Student: The target is small ribosomal subunit protein bS20 from Planctomycetota: MAHTKSALKRHRQSEKRNLRNRIAKSSVKSQIKKTLAAIEAGDLAMAKEAFRLATQQLDKAAKNRTIHPNEASRRKSRIARRIAALKK

The starting binder is: GREELIEKIEEIFDEFMEFYYEVKEFKNLSEEEKEILYEEFLEEEFKKVFGGVMNTVEILLAVDTFLDLIDQYLEGELSKEEVIEEFVDDILD

Here is the predicted structure of the unmutated complex.
């Protein structure tokens, strides 16, 4: 009974945080998608510029704790590796 | 619809976790090499499920999203059900 009310409050607050995280991640997702599209097109200059913008958004999201800093690091590392592969 | 997609993603989750723990035991691979195997596994699985509706860019984005959710799962921040539901929501968004 009392635990049930507390569980419902925690659930609603978890859903609110999840929604906020998804909204904030939507902007990052869009910029990462632009970066991946530039990589797939073989446009190194555009890929580097798009990656710079994605890095700014990832770093801001990590600073604000919208995403975990480890997530920002992992996403940047994967993109950087794919851009490096373009230069080959 | 959504329920069928959830079932497919749950199967991929289970198969990926088995693969993940198998690859984690390889001592002759660097962490970067292991990461590439994880990405290739998921790219192949998502091509099977989404290849008719997603292009290469969308599949790669889905792989990255799934791996981030897996990391949250491994850190104890998300349950298996939450990973699957959040991934499906992302795909359908």
């Amino acid at each position: 009974m009392a635990h049930t009310k507390s569980a419902l409050k925690r659930h609603r607050q978890s859903e609110k945080r999840n929604l906020r995280n998804r909204i904030a991640k939507s902007s990052v997702k869009s910029q990462i998608k632009k970066t991946l599209a530039a990589i797939e097109a073989g446009d190194l200059a555009m890929a580097k510029e798009a990656f710079r913008l994605a890095t700014q958004q990832l770093d801001k999201a990590a600073k604000n704790r919208t995403i975990h800093p480890n997530e920002a690091s992992r996403r940047k590392s994967r993109i950087a590796r794919r851009i490096a592969a373009l230069k080959k | 619809g959504r329920e069928e997609l959830i079932e497919k993603i749950e199967e991929i989750f289970d198969e990926f976790m088995e693969f993940y723990y198998e690859v984690k035991e390889f001592k002759n691979l660097s962490e970067e090499e292991k990461e590439i195997l994880y990405e290739e596994f998921l790219e192949e699985e998502f091509k099977k499920v989404f290849g008719g509706v997603m292009n290469t860019v969308e599949i790669l984005l889905a792989v990255d999203t799934f791996l981030d959710l897996i990391d949250q799962y491994l850190e104890g921040e998300l349950s298996k059900e939450e990973v699957i539901e959040e991934f499906v929501d992302d795909i359908l968004d």

Tutor: Every structure here is a prediction, and every verdict on binding is computed from those structures rather than measured.

Student: What happens with aspartate in place of the binder's Glu39 and tyrosine in place of Val57?

Tutor: The calculation strongly disfavors this mutant, and finds no reliable pose. Originally, Glu39 in helix 2 forms salt bridges with the target's Arg78, Arg81 and Arg82, while Val57 in helix 3 rests against its Leu36, Ala37 and Glu40. Aspartate may fall short, or tyrosine may be too bulky.

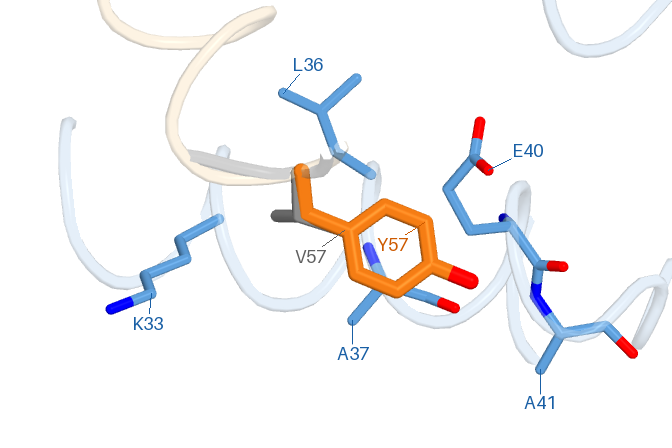
Tyrosine in place of Val57, overlaid on the earlier pose near target Leu36, Ala37 and Glu40, with the old side chain gray, the new orange and the target blue. These views use one predicted model apiece and draw its polar contacts as dashes; some don't hold up in repeat predictions, and the text doesn't count them.

Student: And leucine in place of Thr56, in helix 3?

Tutor: That is disfavored. Either side chain touches the target's Glu40, but leucine offers its charge no polar partner. Elsewhere, binder Asp64 loses its salt bridge to target Arg82, and new bridges from helix 2 apparently fail to compensate.

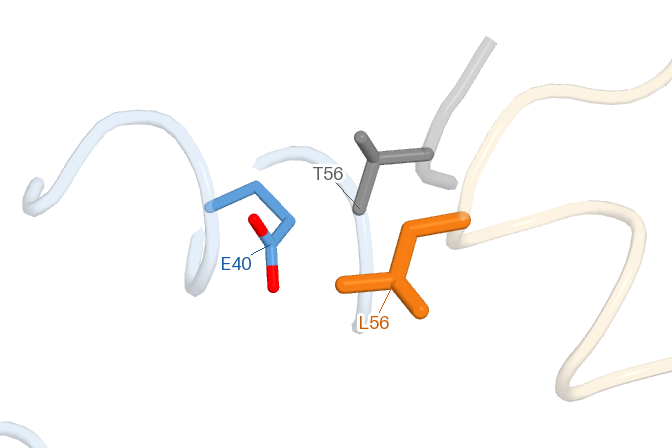
Leucine in place of Thr56, beside target Glu40.

Student: What about phenylalanine in place of Leu61, in the same helix?

Tutor: The calculation favors it, making this the baseline. Leucine contacts the target's Lys29 and Ile32; the ring also reaches Lys33, Leu36 and Arg75. Covering more nonpolar surface, including the stems of lysine and arginine, probably outweighs the lost salt bridge between binder Glu58 and target Lys33.

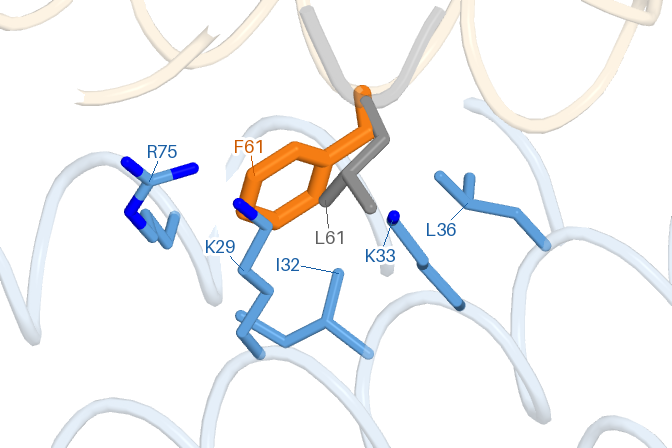
Phenylalanine in place of Leu61, among target Lys29, Ile32, Lys33, Leu36 and Arg75.

Student: Suppose we put tyrosine in place of Glu77 and methionine in place of Ile91?

Tutor: The pair is favored, and both carry forward. Neither position, in a loop and helix 4 respectively, touches the target consistently before or after, so contacts don't explain the gain.

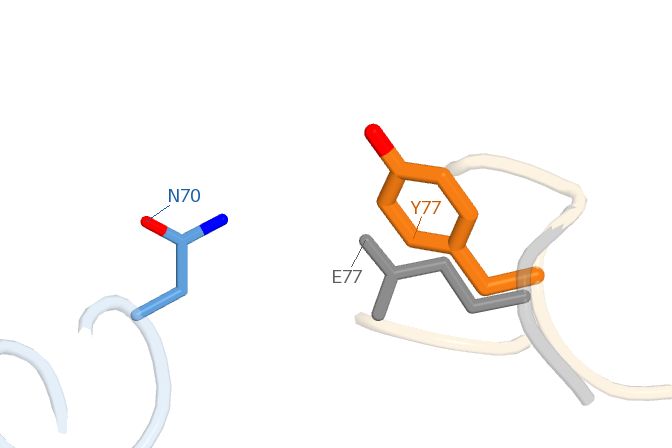
Tyrosine in place of Glu77, with target Asn70.

Student: Lysine in place of Glu39, with isoleucine in place of Leu67?

Tutor: Strongly disfavored. Position 67, in helix 3, still touches the target's Arg78, but Lys39 puts positive charge beside its Arg81 and Arg82, where glutamate formed salt bridges. Repulsion is the likely problem, though the substitutions aren't separated.

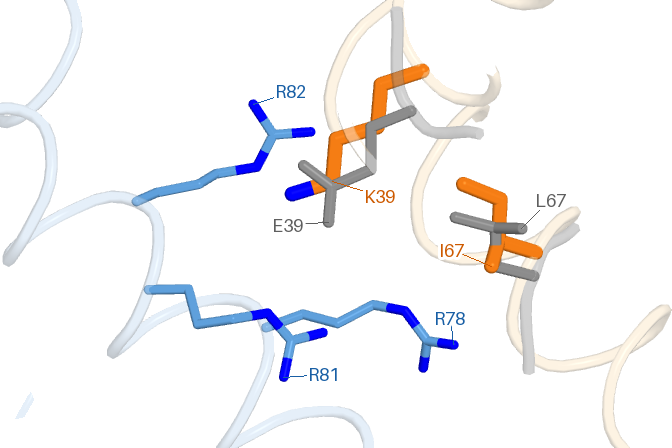
Lysine in place of Glu39 and isoleucine in place of Leu67, with target Arg78, Arg81 and Arg82.

Student: How does valine in place of Glu58 fare, with serine in place of Leu67?

Tutor: The calculation goes heavily against it, leaving the binder without a dependable placement. In the baseline, Glu58 only grazes the target's Lys33, while Leu67 lies against its Arg78. Small, polar serine may sacrifice that packing, but valine could also contribute.

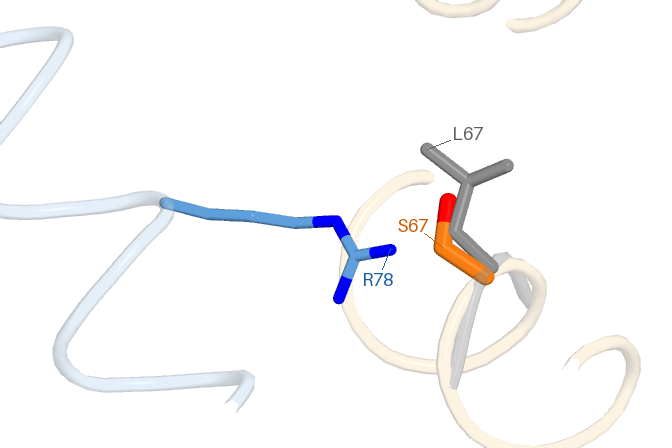
Serine in place of Leu67, overlaid on the earlier pose near target Arg78.

Student: What of valine in place of Glu32, in helix 2, and serine in place of Phe61?

Tutor: This mutant is strongly disfavored. Glu32 leans on the target's Arg81, which valine hardly reaches. Serine keeps the contact with target Lys33 but gives up the ring's hold on Lys29, Ile32 and Arg75, probably leaving that patch underfilled.

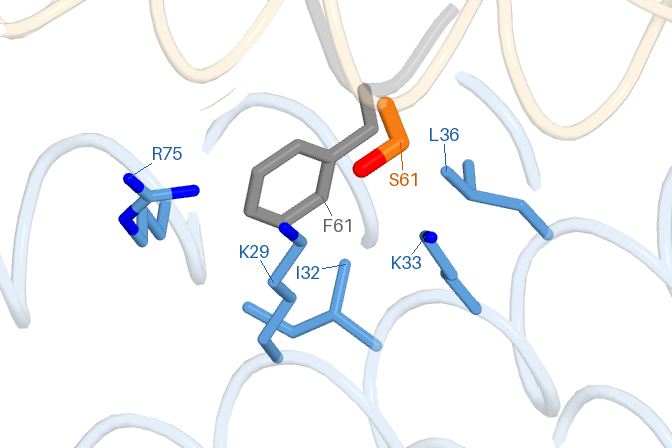
Serine in place of Phe61, with target Lys29, Ile32, Lys33, Leu36 and Arg75.

Student: And valine in place of Glu32 with glutamine in place of Phe61?

Tutor: Also strongly disfavored. Glutamine touches the target's Lys33 and hydrogen-bonds to the backbone of Lys29, but misses Ile32 and Arg75. A polar group seems a poor trade for the ring, although both mutants also carry Val32, which here has no lasting target contact.

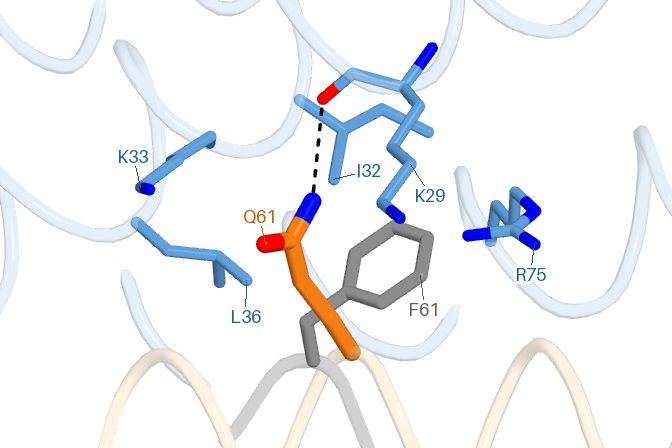
Glutamine in place of Phe61, with target Lys29, Ile32, Lys33, Leu36 and Arg75.

Student: What does arginine in place of Thr56 do?

Tutor: The calculation disfavors it. Arginine keeps threonine's contact with the target's Glu40 and adds a salt bridge, but binder Leu60 loses touch with that glutamate. As with leucine, a longer side chain here may unsettle neighboring contacts.

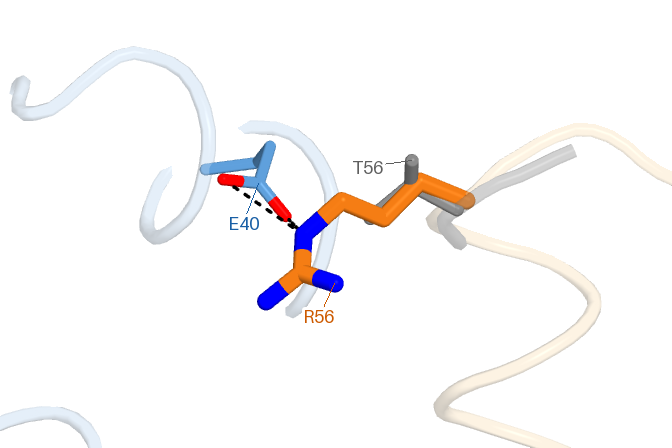
Arginine in place of Thr56, beside target Glu40.

Student: How about aspartate in place of Glu35 and isoleucine in place of Leu60?

Tutor: These are favored together and join the baseline. Asp35, in helix 2, preserves the salt bridge to the target's Arg78. Position 60, in helix 3, trades target Glu40 for Leu36 and Arg82, and binder Ile36 gains contact with target Arg81. Better nonpolar packing is plausible, but neither substitution can be credited alone.

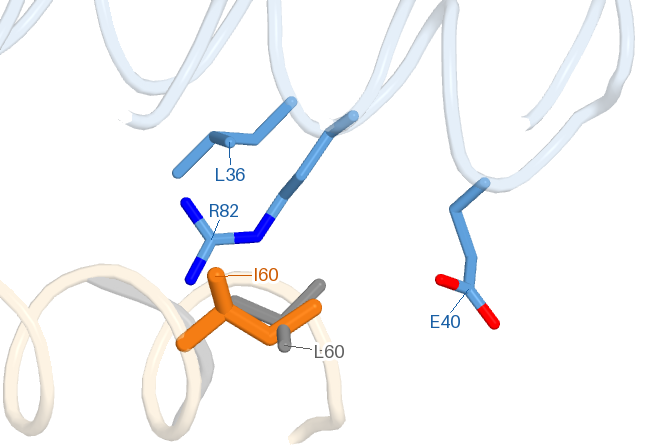
Isoleucine in place of Leu60, with target Leu36, Glu40 and Arg82.

Student: On that baseline, arginine in place of Thr56 and leucine in place of Gln72?

Tutor: The combination is strongly disfavored. Arg56 again bridges to the target's Glu40, while Leu72, in helix 3, loses glutamine's faint contact with target Arg74. The binder shifts, and its Asp68 no longer pairs with Arg74, which may be part of the cost.

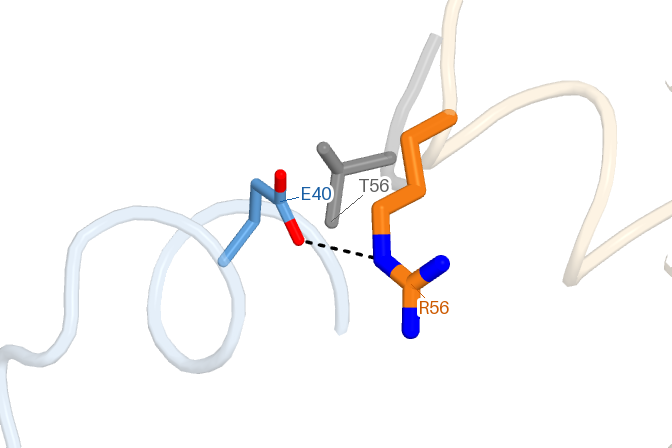
Arginine in place of Thr56, next to target Glu40.

Student: What about arginine in place of Asp90, in helix 4?

Tutor: It is heavily disfavored by the calculation. Asp90 holds the target's Lys29 through a salt bridge and a backbone hydrogen bond. Arginine loses both, pairing with target Glu71 but approaching the positive Arg75. This spot seems to suit a negative charge.

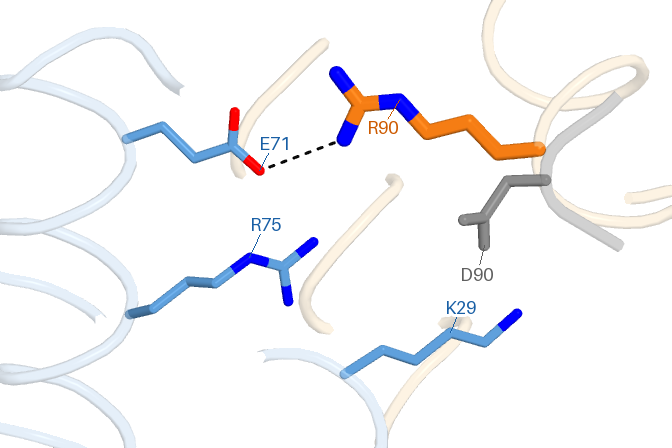
Arginine in place of Asp90, with target Lys29, Glu71 and Arg75.

Student: And leucine in place of Asp64 along with arginine in place of Asp90?

Tutor: Strongly disfavored as well. Asp64, in helix 3, touches the target's Arg78 and bridges to Arg82. Leucine contacts target Leu36, Arg75 and Arg78 but cannot form that bridge. Arg90 again pairs with target Glu71, while facing likely repulsion from Lys25 and Arg75.

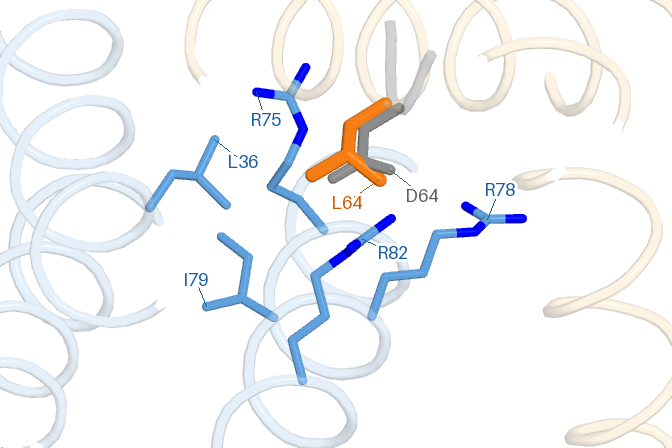
Leucine in place of Asp64, with target Leu36, Arg75, Arg78 and Arg82.

Student: Leucine in place of Asp64, with tyrosine in place of Asp90?

Tutor: The calculation strongly disfavors this one, and no trustworthy pose emerges. Removing the acids that pair with the target's Arg82 and Lys29 may leave the binder poorly anchored.

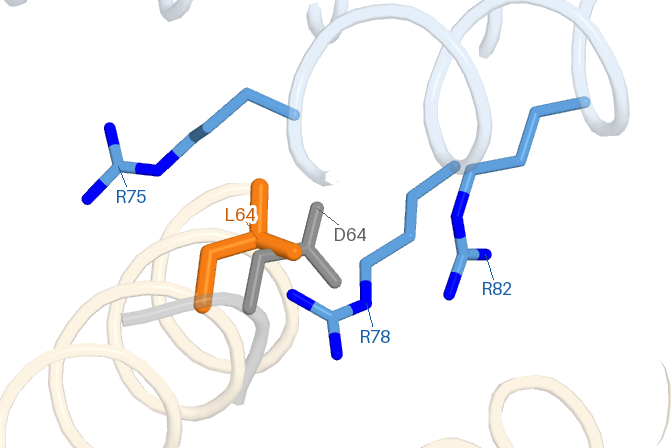
Leucine in place of Asp64, with target Arg75, Arg78 and Arg82.

Student: What does leucine in place of Asp64 do alone?

Tutor: Even alone, it is strongly disfavored. Contact with the target's Arg78 survives, but the bridge to Arg82 disappears and the binder moves. Nonpolar contact apparently cannot replace charge among these arginines.

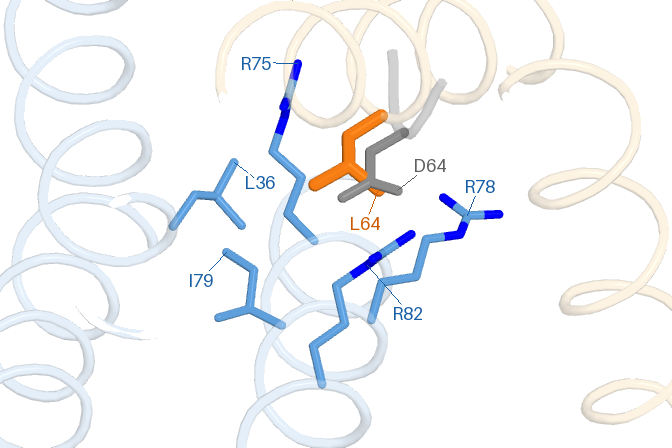
Leucine in place of Asp64, among target Leu36, Arg75, Arg78 and Arg82.

Student: And leucine in place of Asp64 with glutamine in place of Asp90?

Tutor: Again, heavily disfavored. Leu64 touches the target's Arg78 without bridging to Arg82, and neutral Gln90 merely brushes Lys29. Binder Phe61 and Thr65 also lose target Arg75. Since Leu64 is so costly alone, glutamine's share is unclear.

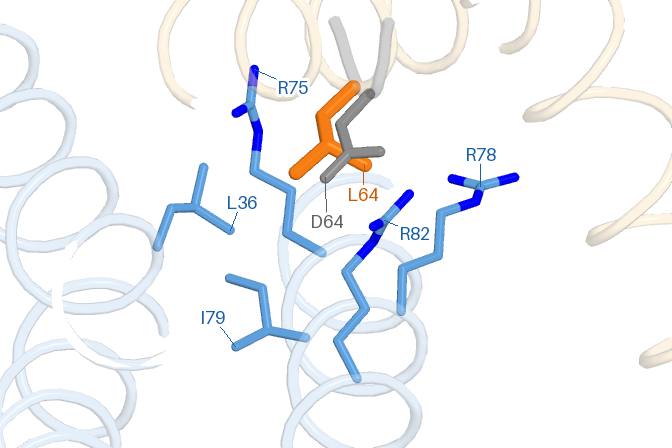
Leucine in place of Asp64, near target Leu36, Arg75, Arg78 and Arg82.

Student: What happens with proline in place of Glu58 and phenylalanine in place of Leu67?

Tutor: This mutant is strongly disfavored, with no credible bound arrangement. Glu58 has only a marginal contact with the target's Lys33, but proline could distort helix 3. Phenylalanine might also crowd target Arg78, where leucine fits.

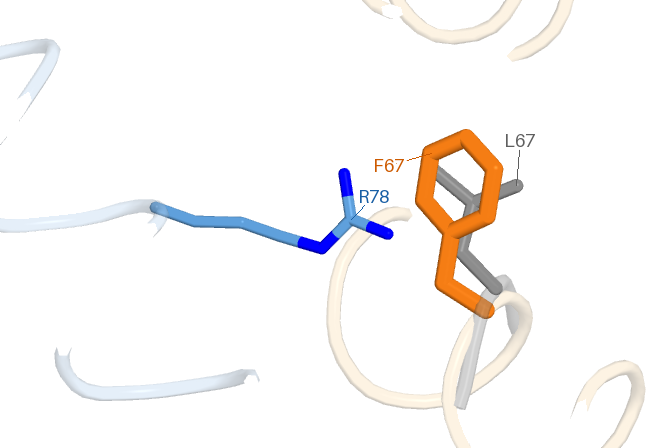
Phenylalanine in place of Leu67, overlaid on the earlier pose near target Arg78.

Student: And arginine in place of Ile60?

Tutor: The calculation disfavors it. Arginine bridges to the target's Glu40 but abandons isoleucine's contacts with Leu36 and Arg82, and binder Ile36 loses target Arg81. The packing seems worth more than the charge pair.

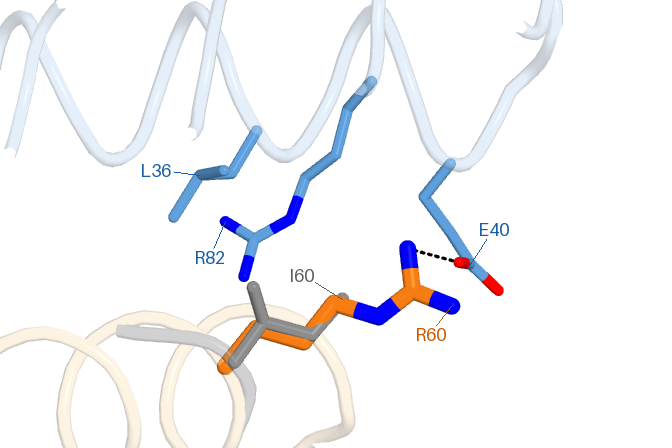
Arginine in place of Ile60, with target Leu36, Glu40 and Arg82.

Student: Which design comes out best overall?

Tutor: The baseline carrying Asp35, Ile60, Phe61, Tyr77 and Met91. It is strongly favored over the start, and its interface is predicted with confidence. Its sequence is: GREELIEKIEEIFDEFMEFYYEVKEFKNLSEEEKDILYEEFLEEEFKKVFGGVMNTVEIIFAVDTFLDLIDQYLEGYLSKEEVIEEFVDDMLD

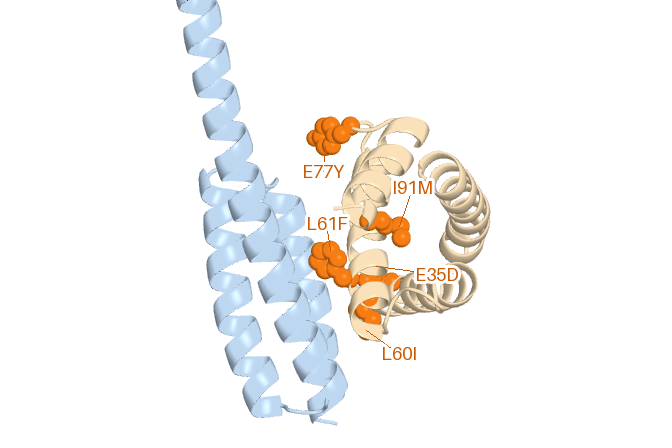
The final complex, with the target pale blue, the binder pale orange and side chains that differ from the start as orange spheres.

Student: So what does this target want from a binder?

Tutor: The predictions favor acids facing its basic helices, alongside well-fitted nonpolar side chains. The clearest cases are binder Asp64 for target Arg82 and Asp90 for Lys29. The preferred design also pairs Asp35 and Glu39 with the target's Arg78, Arg81 and Arg82 cluster, and Asp68, Asp71 and Glu75 with its Arg74.

For packing, they favor an aromatic ring at binder position 61, over the target's Ile32 and Leu36, and a branched nonpolar residue at 60. Thr56 is preferred to longer replacements. Val57 and Leu67 look worth keeping, though they change only in double mutants.

They disfavor removing the anchoring acids, placing positive charge near the target's arginines, and reaching for its Glu40 with arginine: an added salt bridge need not improve predicted binding when existing packing is lost.